# Mutating a nanobody against a YlxR domain-containing protein

The target was a YlxR domain-containing protein from the Terrabacteria group.

Target sequence: MKHVPLRMCVACRKRRPKGELLRVVLTEGGFLLDPTGKLPGRGAYVCPDNPDCWTEKKLRRFAGGRAKALSEALMAHLGGKDGQNTHLPAG

Starting nanobody, numbered sequentially rather than by an antibody scheme: QVQLVESGGGLVQAGGSLRLSCAASGSISKYTLAGWYRQAPGKQRELVAAINTAGVTAYADSVKGRFTLSRDNAKNTVYLQMNSLKPEDTAVYYCNVASRREYWGQGTQVTVSS

The two are predicted to dock like this:
């Protein structure tokens, strides 16, 4: 019996509960990280606790030419240096 | 904890312009998203525009080309420039910032008359 919706991380392709993943939305100007899940549009999901999922190489299939910018945004948001936490709470 | 104060709302004729400001009590660069929502009487609150720390924006389809969201990190302020206003833009506009949590302003009324 399923109680929790699953989503696939676009980098490592592992399926996890949706609430454990960081949502991202592609706009005309690039990706927006969507920590509360409230932005309109089709979302994609990335592991917030696995830095290997934030690399440009792992993101290229999903993000194409925007993979570098997405990787930098994820590292800035989720990295331990300035981050207070490596995961995002549900909004 | 951050406090958000909106200003710049008011009454304007259709076709006119308004500039909304949202001043934060702390650094806005710590939030992944900052932006504006609006709520008209009897309707659900809807996204108007959001901007991230890199300046990437998202706009509701109904405001694209007419509204421009920007931010000033030195002043901890986000701005919504609203041009070519229509009566259907009439609503209470709320400032929002989000990261692990989200925070809302009290709202500012925008009324667009025919």
């Amino acid at each position: 019996m399923k109680h929790v919706p699953l989503r696939m991380c676009v980098a490592c392709r592992k399926r996890r509960p949706k609430g454990e993943l960081l949502r991202v939305v592609l706009t005309e100007g690039g990706f927006l990280l969507d920590p509360t899940g409230k932005l309109p549009g089709r979302g994609a999901y990335v592991c917030p606790d696995n830095p290997d999922c934030w690399t440009e190489k792992k993101l290229r299939r999903f993000a194409g030419g925007r993979a570098k910018a997405l990787s930098e945004a994820l590292m800035a948001h989720l990295g331990g240096k300035d981050g207070q936490n490596t995961h995002l709470p549900a909004g | 904890q951050v406090q958000l104060v909106e200003s710049g709302g008011g009454l304007v004729q259709a076709g006119g312009s308004l500039r909304l400001s949202c001043a934060a009590s702390g650094s806005i660069s710590k939030y992944t998203l900052a932006g504006w929502y609006r709520q008209a009487p009897g309707k659900q609150r809807e996204l108007v525009a959001a901007i991230n720390t890199a300046g990437v924006t998202a706009y509701a389809d109904s405001v694209k080309g007419r509204f421009t969201l920007s931010r000033d990190n030195a002043k901890n302020t986000v701005y919504l420039q609203m041009n070519s206003l229509k009566p259907e833009d009439t609503a209470v506009y709320y400032c929002n910032v989000a990261s692990r949590r989200e925070y809302w302003g009290q709202g500012t009324q925008v009324t667009v008359s025919s």

Every structure and outcome below reflects a computational prediction, not a laboratory measurement.

## 1. N52L and E102N

The first variant changed N to L at position 52, in CDR2, and E to N at position 102, in CDR3. Against the target, it was predicted to perform worse than the starting design, which remained the running best.

Binder N52 had hydrogen-bonded to the backbone of target F31 and rested against target L32. Binder E102 had contacted target T36 and formed a salt bridge with target K38. Leucine's side chain cannot hydrogen-bond and asparagine is uncharged, so either mutation could have been costly, but the variant could not be placed reliably on the target.

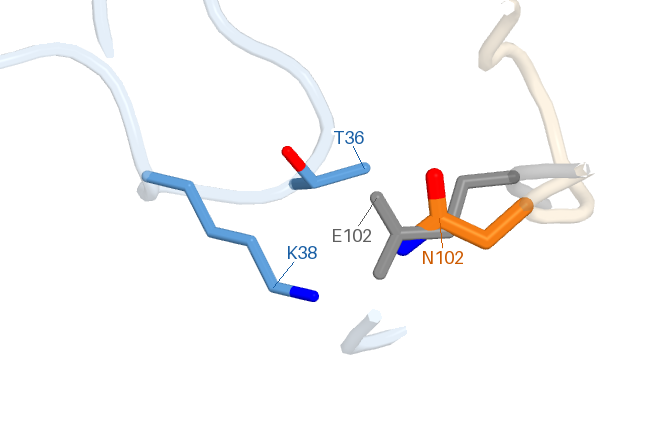
E102N is laid onto the earlier pose near target T36 and K38, with the old side chain gray, the new one orange and target residues blue. The close-ups each come from a single predicted structure, whose polar contacts are dashed; the description keeps to bonds found in a majority of the models.

## 2. S99T

The mutation of S to T at position 99, in CDR3, had an essentially neutral predicted effect on binding and was not kept.

Serine only grazed target P35, and threonine added just a faint contact with target H77. Elsewhere, binder N52 lost its hydrogen bond to target F31, suggesting that this bond contributed little.

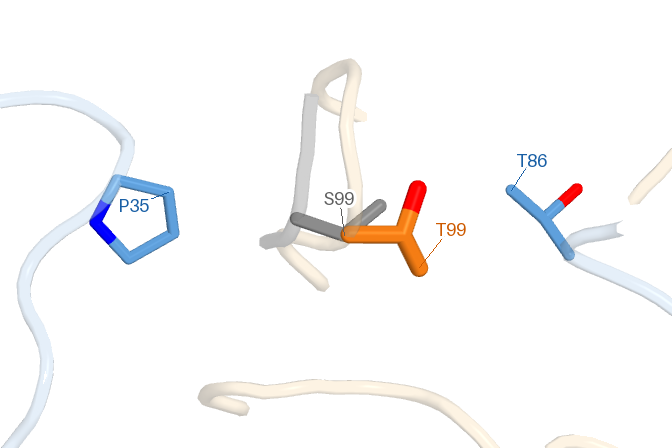
S99T is shown with target P35 and T86.

## 3. L33A and R100K

The binder with L to A at position 33, in CDR1, and R to K at position 100, in CDR3, was expected to bind less avidly than the running best. It was set aside.

Binder L33 had lain against target L32 and L39, and binder R100 against target Q84. Shortening the leucine plausibly removed useful hydrophobic contact, although no dependable structure emerged and the mutations were not separated.

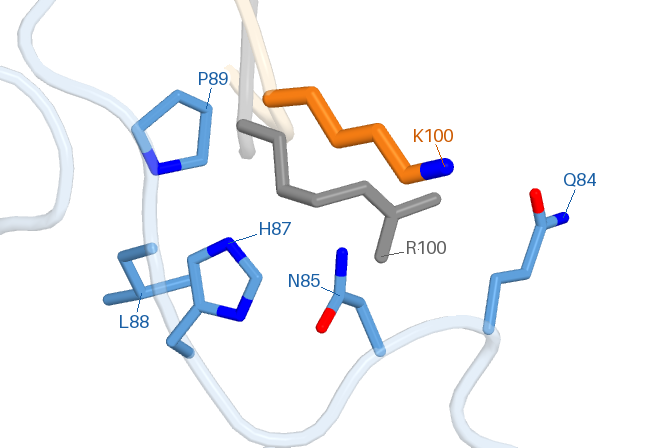
R100K is overlaid on the earlier pose near target Q84, N85, H87, L88 and P89.

## 4. N52D

With N to D at position 52, predicted affinity for the target increased, and this variant became the running best.

Aspartate kept the contact with target L32 but gave up the hydrogen bond to the backbone of target F31. The two side chains are similar in size, so the negative charge may have helped, though no new contact explained the gain.

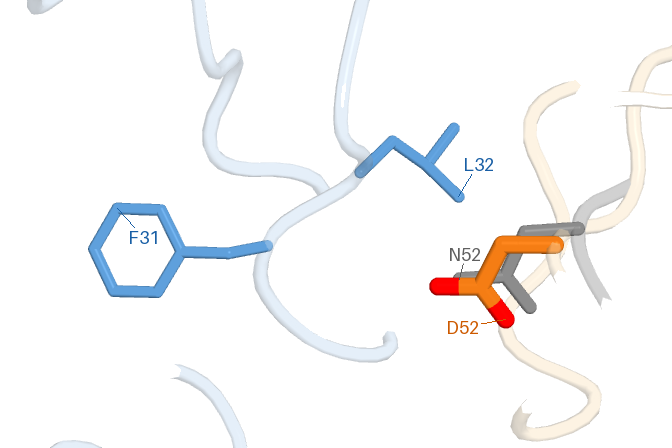
N52D is shown with target F31 and L32.

## 5. R100H and E102R

When placed in the running best, R to H at position 100 and E to R at position 102 left modelled binding about where it was. Neither was kept.

The binder, however, adopted a different pose. Its position 100 exchanged a light contact with target Q84 for light contacts with target D49, N50 and D52. Binder R102 left target T36 and K38 for P51 and W54, hydrogen-bonding to the backbone of target L78 and G79. The tie therefore did not show that arginine was tolerated beside target K38.

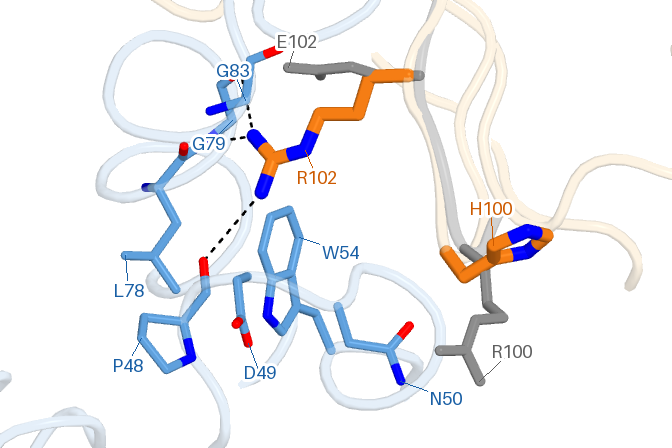
E102R and R100H are shown with the old binder laid onto the new pose, near target residues including D49, N50, W54, L78 and G79.

## 6. A58I

Computationally, the binder carrying A to I at position 58, in CDR2, bound more favorably than the running best and replaced it.

Alanine had scarcely reached target T27 and L32. Isoleucine settled against both and also met target P40. The larger, branched side chain probably filled space over this mostly nonpolar patch.

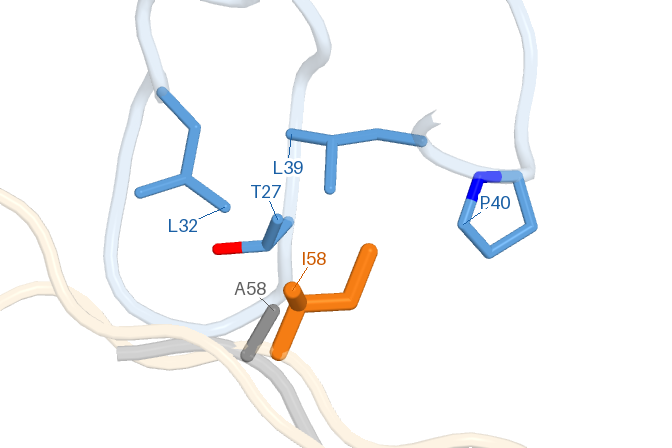
A58I is shown with target T27, L32, L39 and P40.

## 7. T32Y and R100K

The variant with T to Y at position 32, in CDR1, and R to K at position 100 was predicted to outperform the running best. Both mutations were carried forward.

Binder T32 had contacted target L33, P35 and H77, hydrogen-bonding to the histidine. Tyrosine lay against target L33 and H77 and bonded instead to the backbone of that leucine. In the running best, binder R100 had sat near the similarly charged target K81, whereas lysine brushed target H77. Aromatic packing or reduced repulsion could each have contributed.

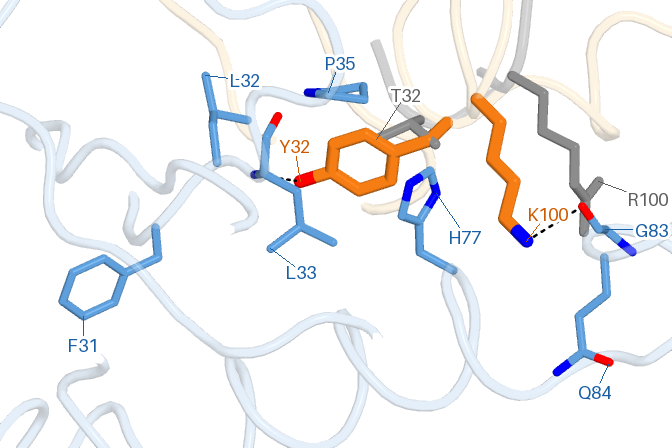
T32Y and R100K are shown with target residues including L33, P35, H77 and Q84.

## 8. D52N and I58A

The predicted effect of D to N at position 52 together with I to A at position 58 was strongly unfavorable, and the running best stood.

Binder N52 still met target L32, but A58 lost target T27 and P40 and only skimmed target L32. This agreed with variants 4 and 6, in which aspartate and isoleucine had each helped separately.

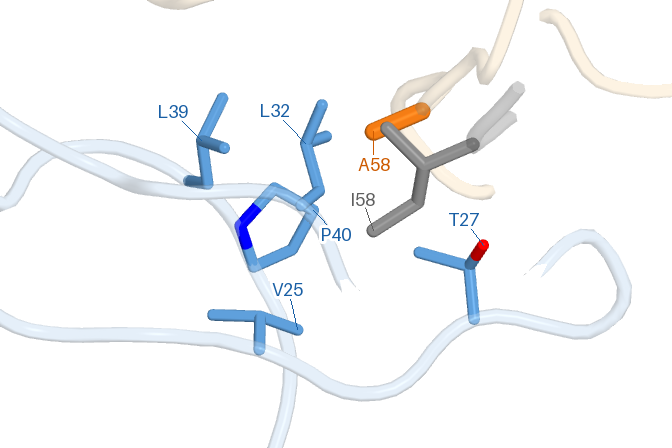
I58A is shown with target V25, T27, L32, L39 and P40.

## 9. T57V

The binder with T to V at position 57, in CDR2, was expected to bind about as avidly as the running best, so threonine stayed.

Both side chains made only glancing contact with target T27 and L32. Exchanging a hydroxyl for a methyl group apparently mattered little at this edge of the interface.

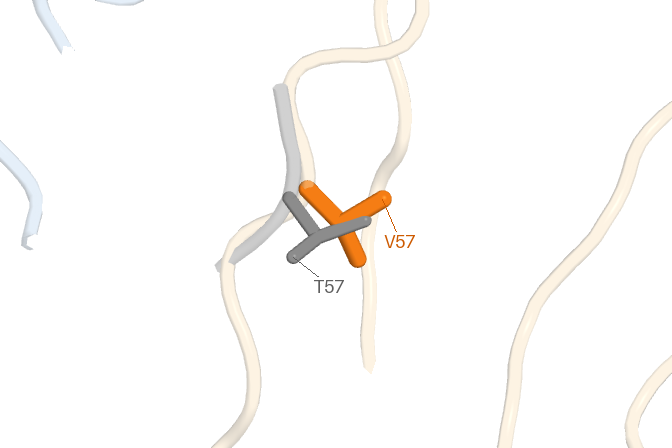
T57V is shown, with no target residue near enough to be drawn.

## 10. D52K and R101N

With D to K at position 52 and R to N at position 101, in CDR3, predicted affinity fell sharply. Both mutations were discarded.

Binder D52 had rested on target L32, while R101 had only brushed target P89 and A90. The variant had no reliable pose. A long, positive lysine may have suited position 52 poorly, but a cost from position 101 could not be excluded.

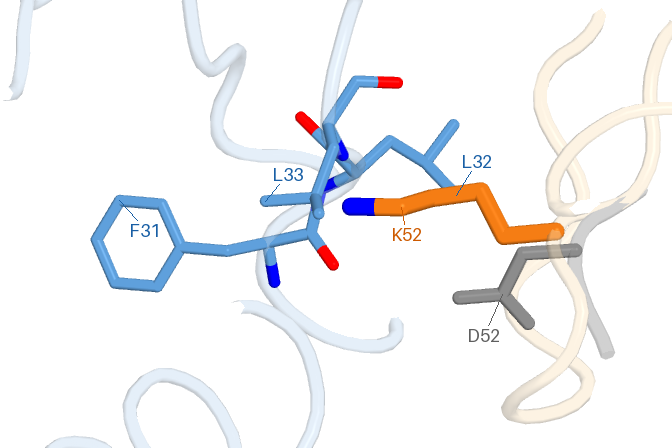
D52K is overlaid on the earlier pose near target F31, L32 and L33.

## 11. A50L and Y103D

Introduced into the running best, A to L at position 50, in CDR2, and Y to D at position 103, in CDR3, greatly weakened modelled binding. Neither was retained.

Position 50 grazed target L39 with either side chain, and position 103 had no consistent target contact before or after. Elsewhere, binder L33 and L47 came away from target L39, and binder E102 from target T36. Added bulk at 50 or the missing aromatic ring at 103 may have disturbed these neighbors.

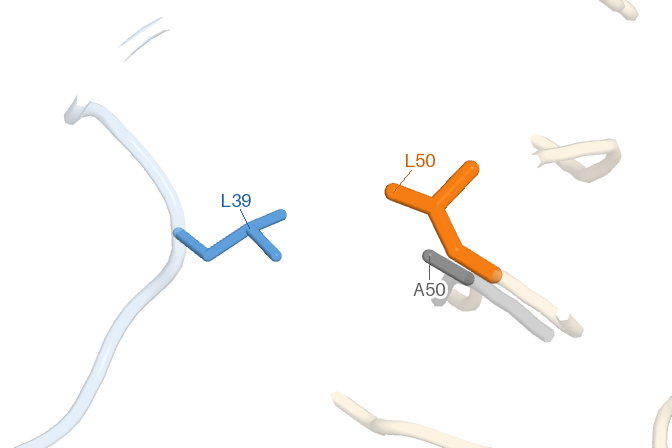
A50L is shown with target L39.

## 12. Y32F and V56A

Computationally, the binder carrying Y to F at position 32 and V to A at position 56, in CDR2, bound less favorably than the running best and was dropped.

Phenylalanine, lacking tyrosine's hydroxyl, kept neither the hydrogen bond nor the contacts with target L33 and H77. Alanine retained target L32 but lost target G29 and G30. The pose shifted, separating binder L33 from target P35. Binder S25 gained contact with target A90, and binder G26 and I28 formed backbone hydrogen bonds with target L88 and T86, respectively, but these evidently did not compensate.

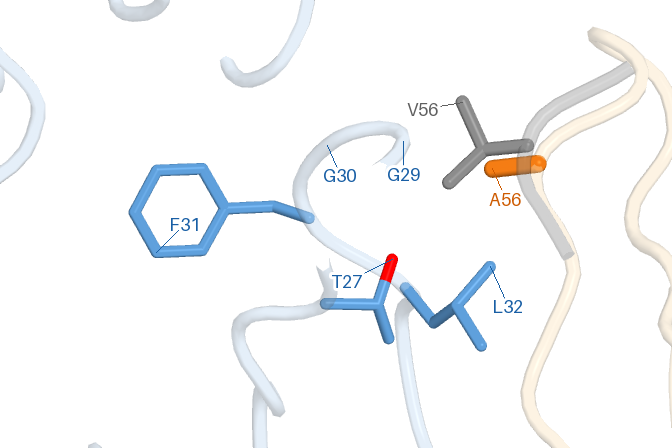
V56A is shown with target T27, G29, G30, F31 and L32.

## 13. Y32E

The variant with Y to E at position 32 was predicted to perform on par with the running best and was not adopted.

Glutamate made no lasting target contact, and binder L33 lost target P35. In the shifted pose, however, binder Y31 took over the hydrogen bond to the backbone of target L33 and lay against target L33 and A73. The neighboring tyrosine seemed to stand in for the missing one.

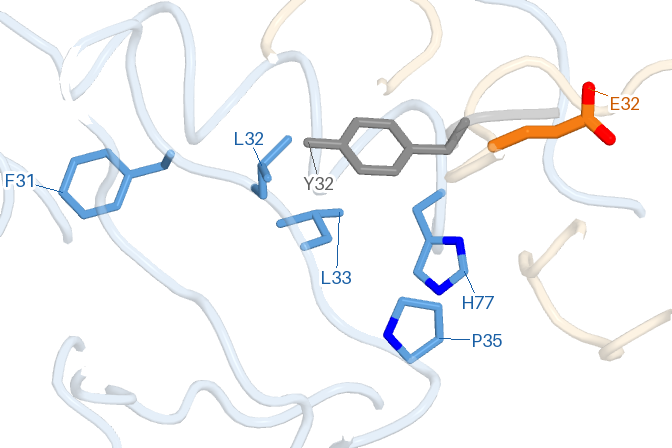
Y32E is shown with target F31, L32, L33, P35 and H77.

## 14. Y32D and Y103F

The predicted effect of Y to D at position 32 with Y to F at position 103 was markedly unfavorable, so both tyrosines stayed.

Binder D32 contacted target P35 and H77 and hydrogen-bonded to the latter, but lost target L33. Position 103 still had no consistent target partner, while binder I58 gained target L39. Partly burying aspartate's charge may have been costly, although both variants that altered Y103 fared badly, leaving the cause open.

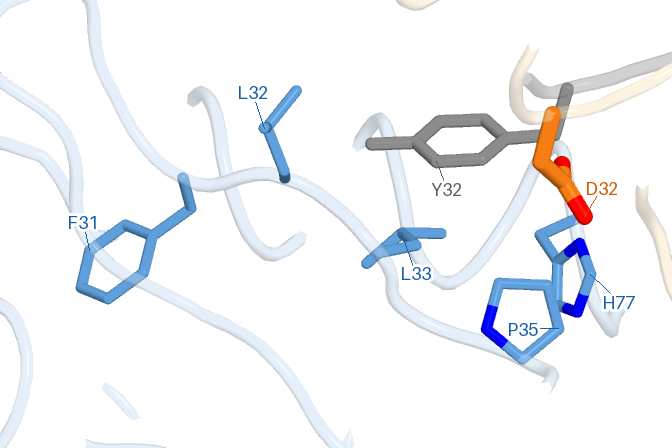
Y32D is shown with target F31, L32, L33, P35 and H77.

## 15. A34M and T57L

The binder with A to M at position 34, in CDR1, and T to L at position 57 was expected to bind more avidly than the running best, and took its place.

Local contacts did not explain this: position 34 still had no consistent target contact, and position 57 still only grazed target T27 and L32. Instead, the pose shifted. Binder S25 met target A90, binder G26 formed a backbone hydrogen bond with target L88, and binder S27 hydrogen-bonded to target N85. Binder Y32 released target L33, and binder L33 released target P35. Either mutation may have helped indirectly by settling CDR1 against the target's C-terminal tail.

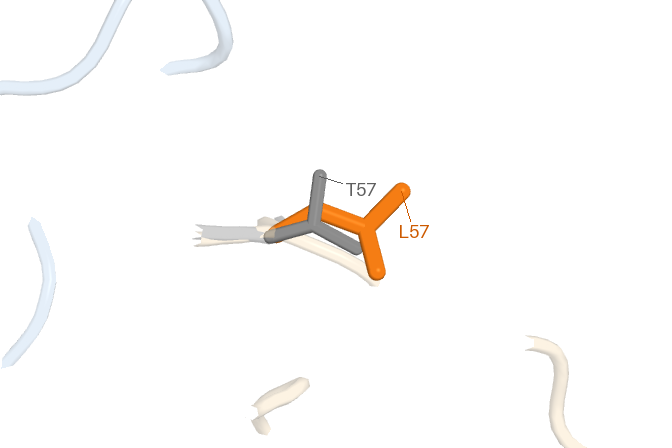
T57L is shown, with no target residue near enough to be drawn.

## 16. G26S

With G to S at position 26, in CDR1, predicted affinity decreased steeply, and glycine was retained.

The backbone hydrogen bond to target L88 disappeared, as did the links from binder S25, S27 and I28 to target A90, N85 and T86. In the shifted pose, binder Y32 regained target L33 and binder L33 met target L39, without making up the loss. Glycine permits backbone shapes that other residues resist, and pairing with the tail may have needed that freedom.

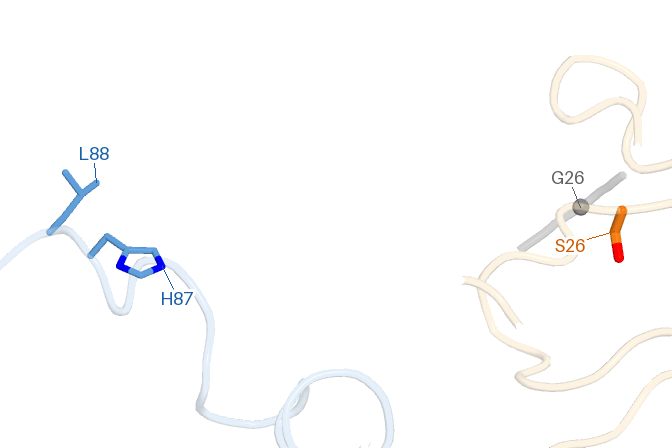
G26S is shown with target H87 and L88.

## 17. E102L

When placed in the running best, E to L at position 102 made modelled binding far weaker. It was rejected.

Glutamate had contacted target T36 and formed a salt bridge with target K38, whereas the leucine variant found no convincing pose. This single mutation pointed to the charge pair as an important anchor, consistent with variant 1.

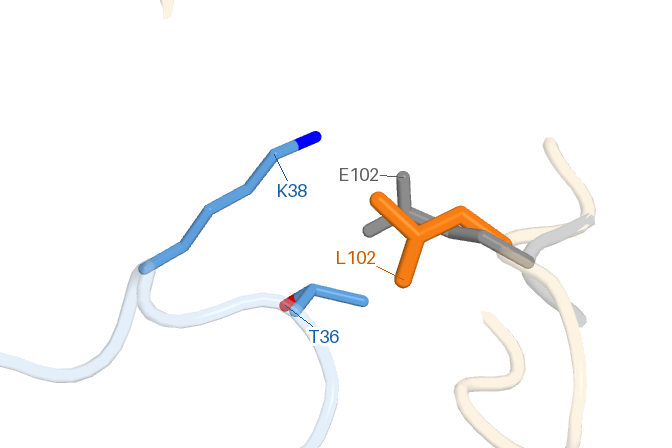
E102L is overlaid on the earlier pose near target T36 and K38.

## The resulting design

The overall best was variant 15, which carried T32Y, A34M, N52D, T57L, A58I and R100K. It was predicted to bind far better than the starting nanobody, and its interface was modelled with confidence.

Final sequence: QVQLVESGGGLVQAGGSLRLSCAASGSISKYYLMGWYRQAPGKQRELVAAIDTAGVLIYADSVKGRFTLSRDNAKNTVYLQMNSLKPEDTAVYYCNVASKREYWGQGTQVTVSS

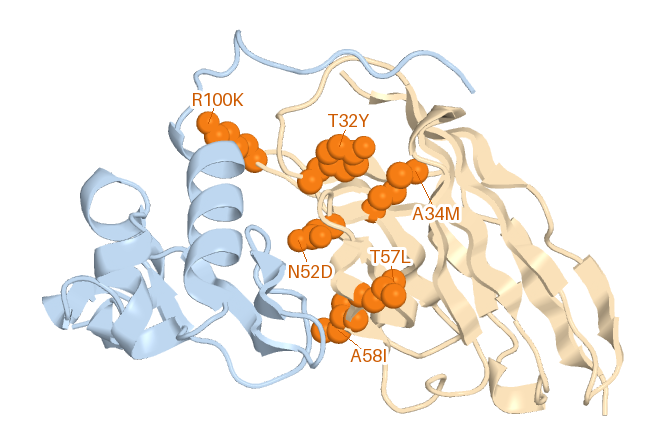
The final complex shows the target in pale blue and the binder in pale orange, with side chains that differ from the start as orange spheres.

## What the target wants from a binder

The predictions favored hydrophobic cover over target L32, L39 and P40, supplied by binder L33, L47, V56 and I58. Isoleucine beat alanine at binder position 58, and aspartate beat asparagine at nearby position 52. In this pose, they also favored an acidic residue at binder position 102, facing target K38.

In CDR1, they favored glycine at position 26, with backbone pairing to the target's tail, and a tyrosine against target L33 and H77, a role finally filled by binder Y31. Binder Y32 with K100, and M34 with L57, were supported only as pairs.

The clearest things to avoid were serine at binder position 26 and leucine at 102. Shrinking binder L33 or V56, enlarging A50, placing leucine or lysine at 52 or aspartate at 32, and replacing Y103 also accompanied weaker predicted binding, although each was tested only alongside another mutation.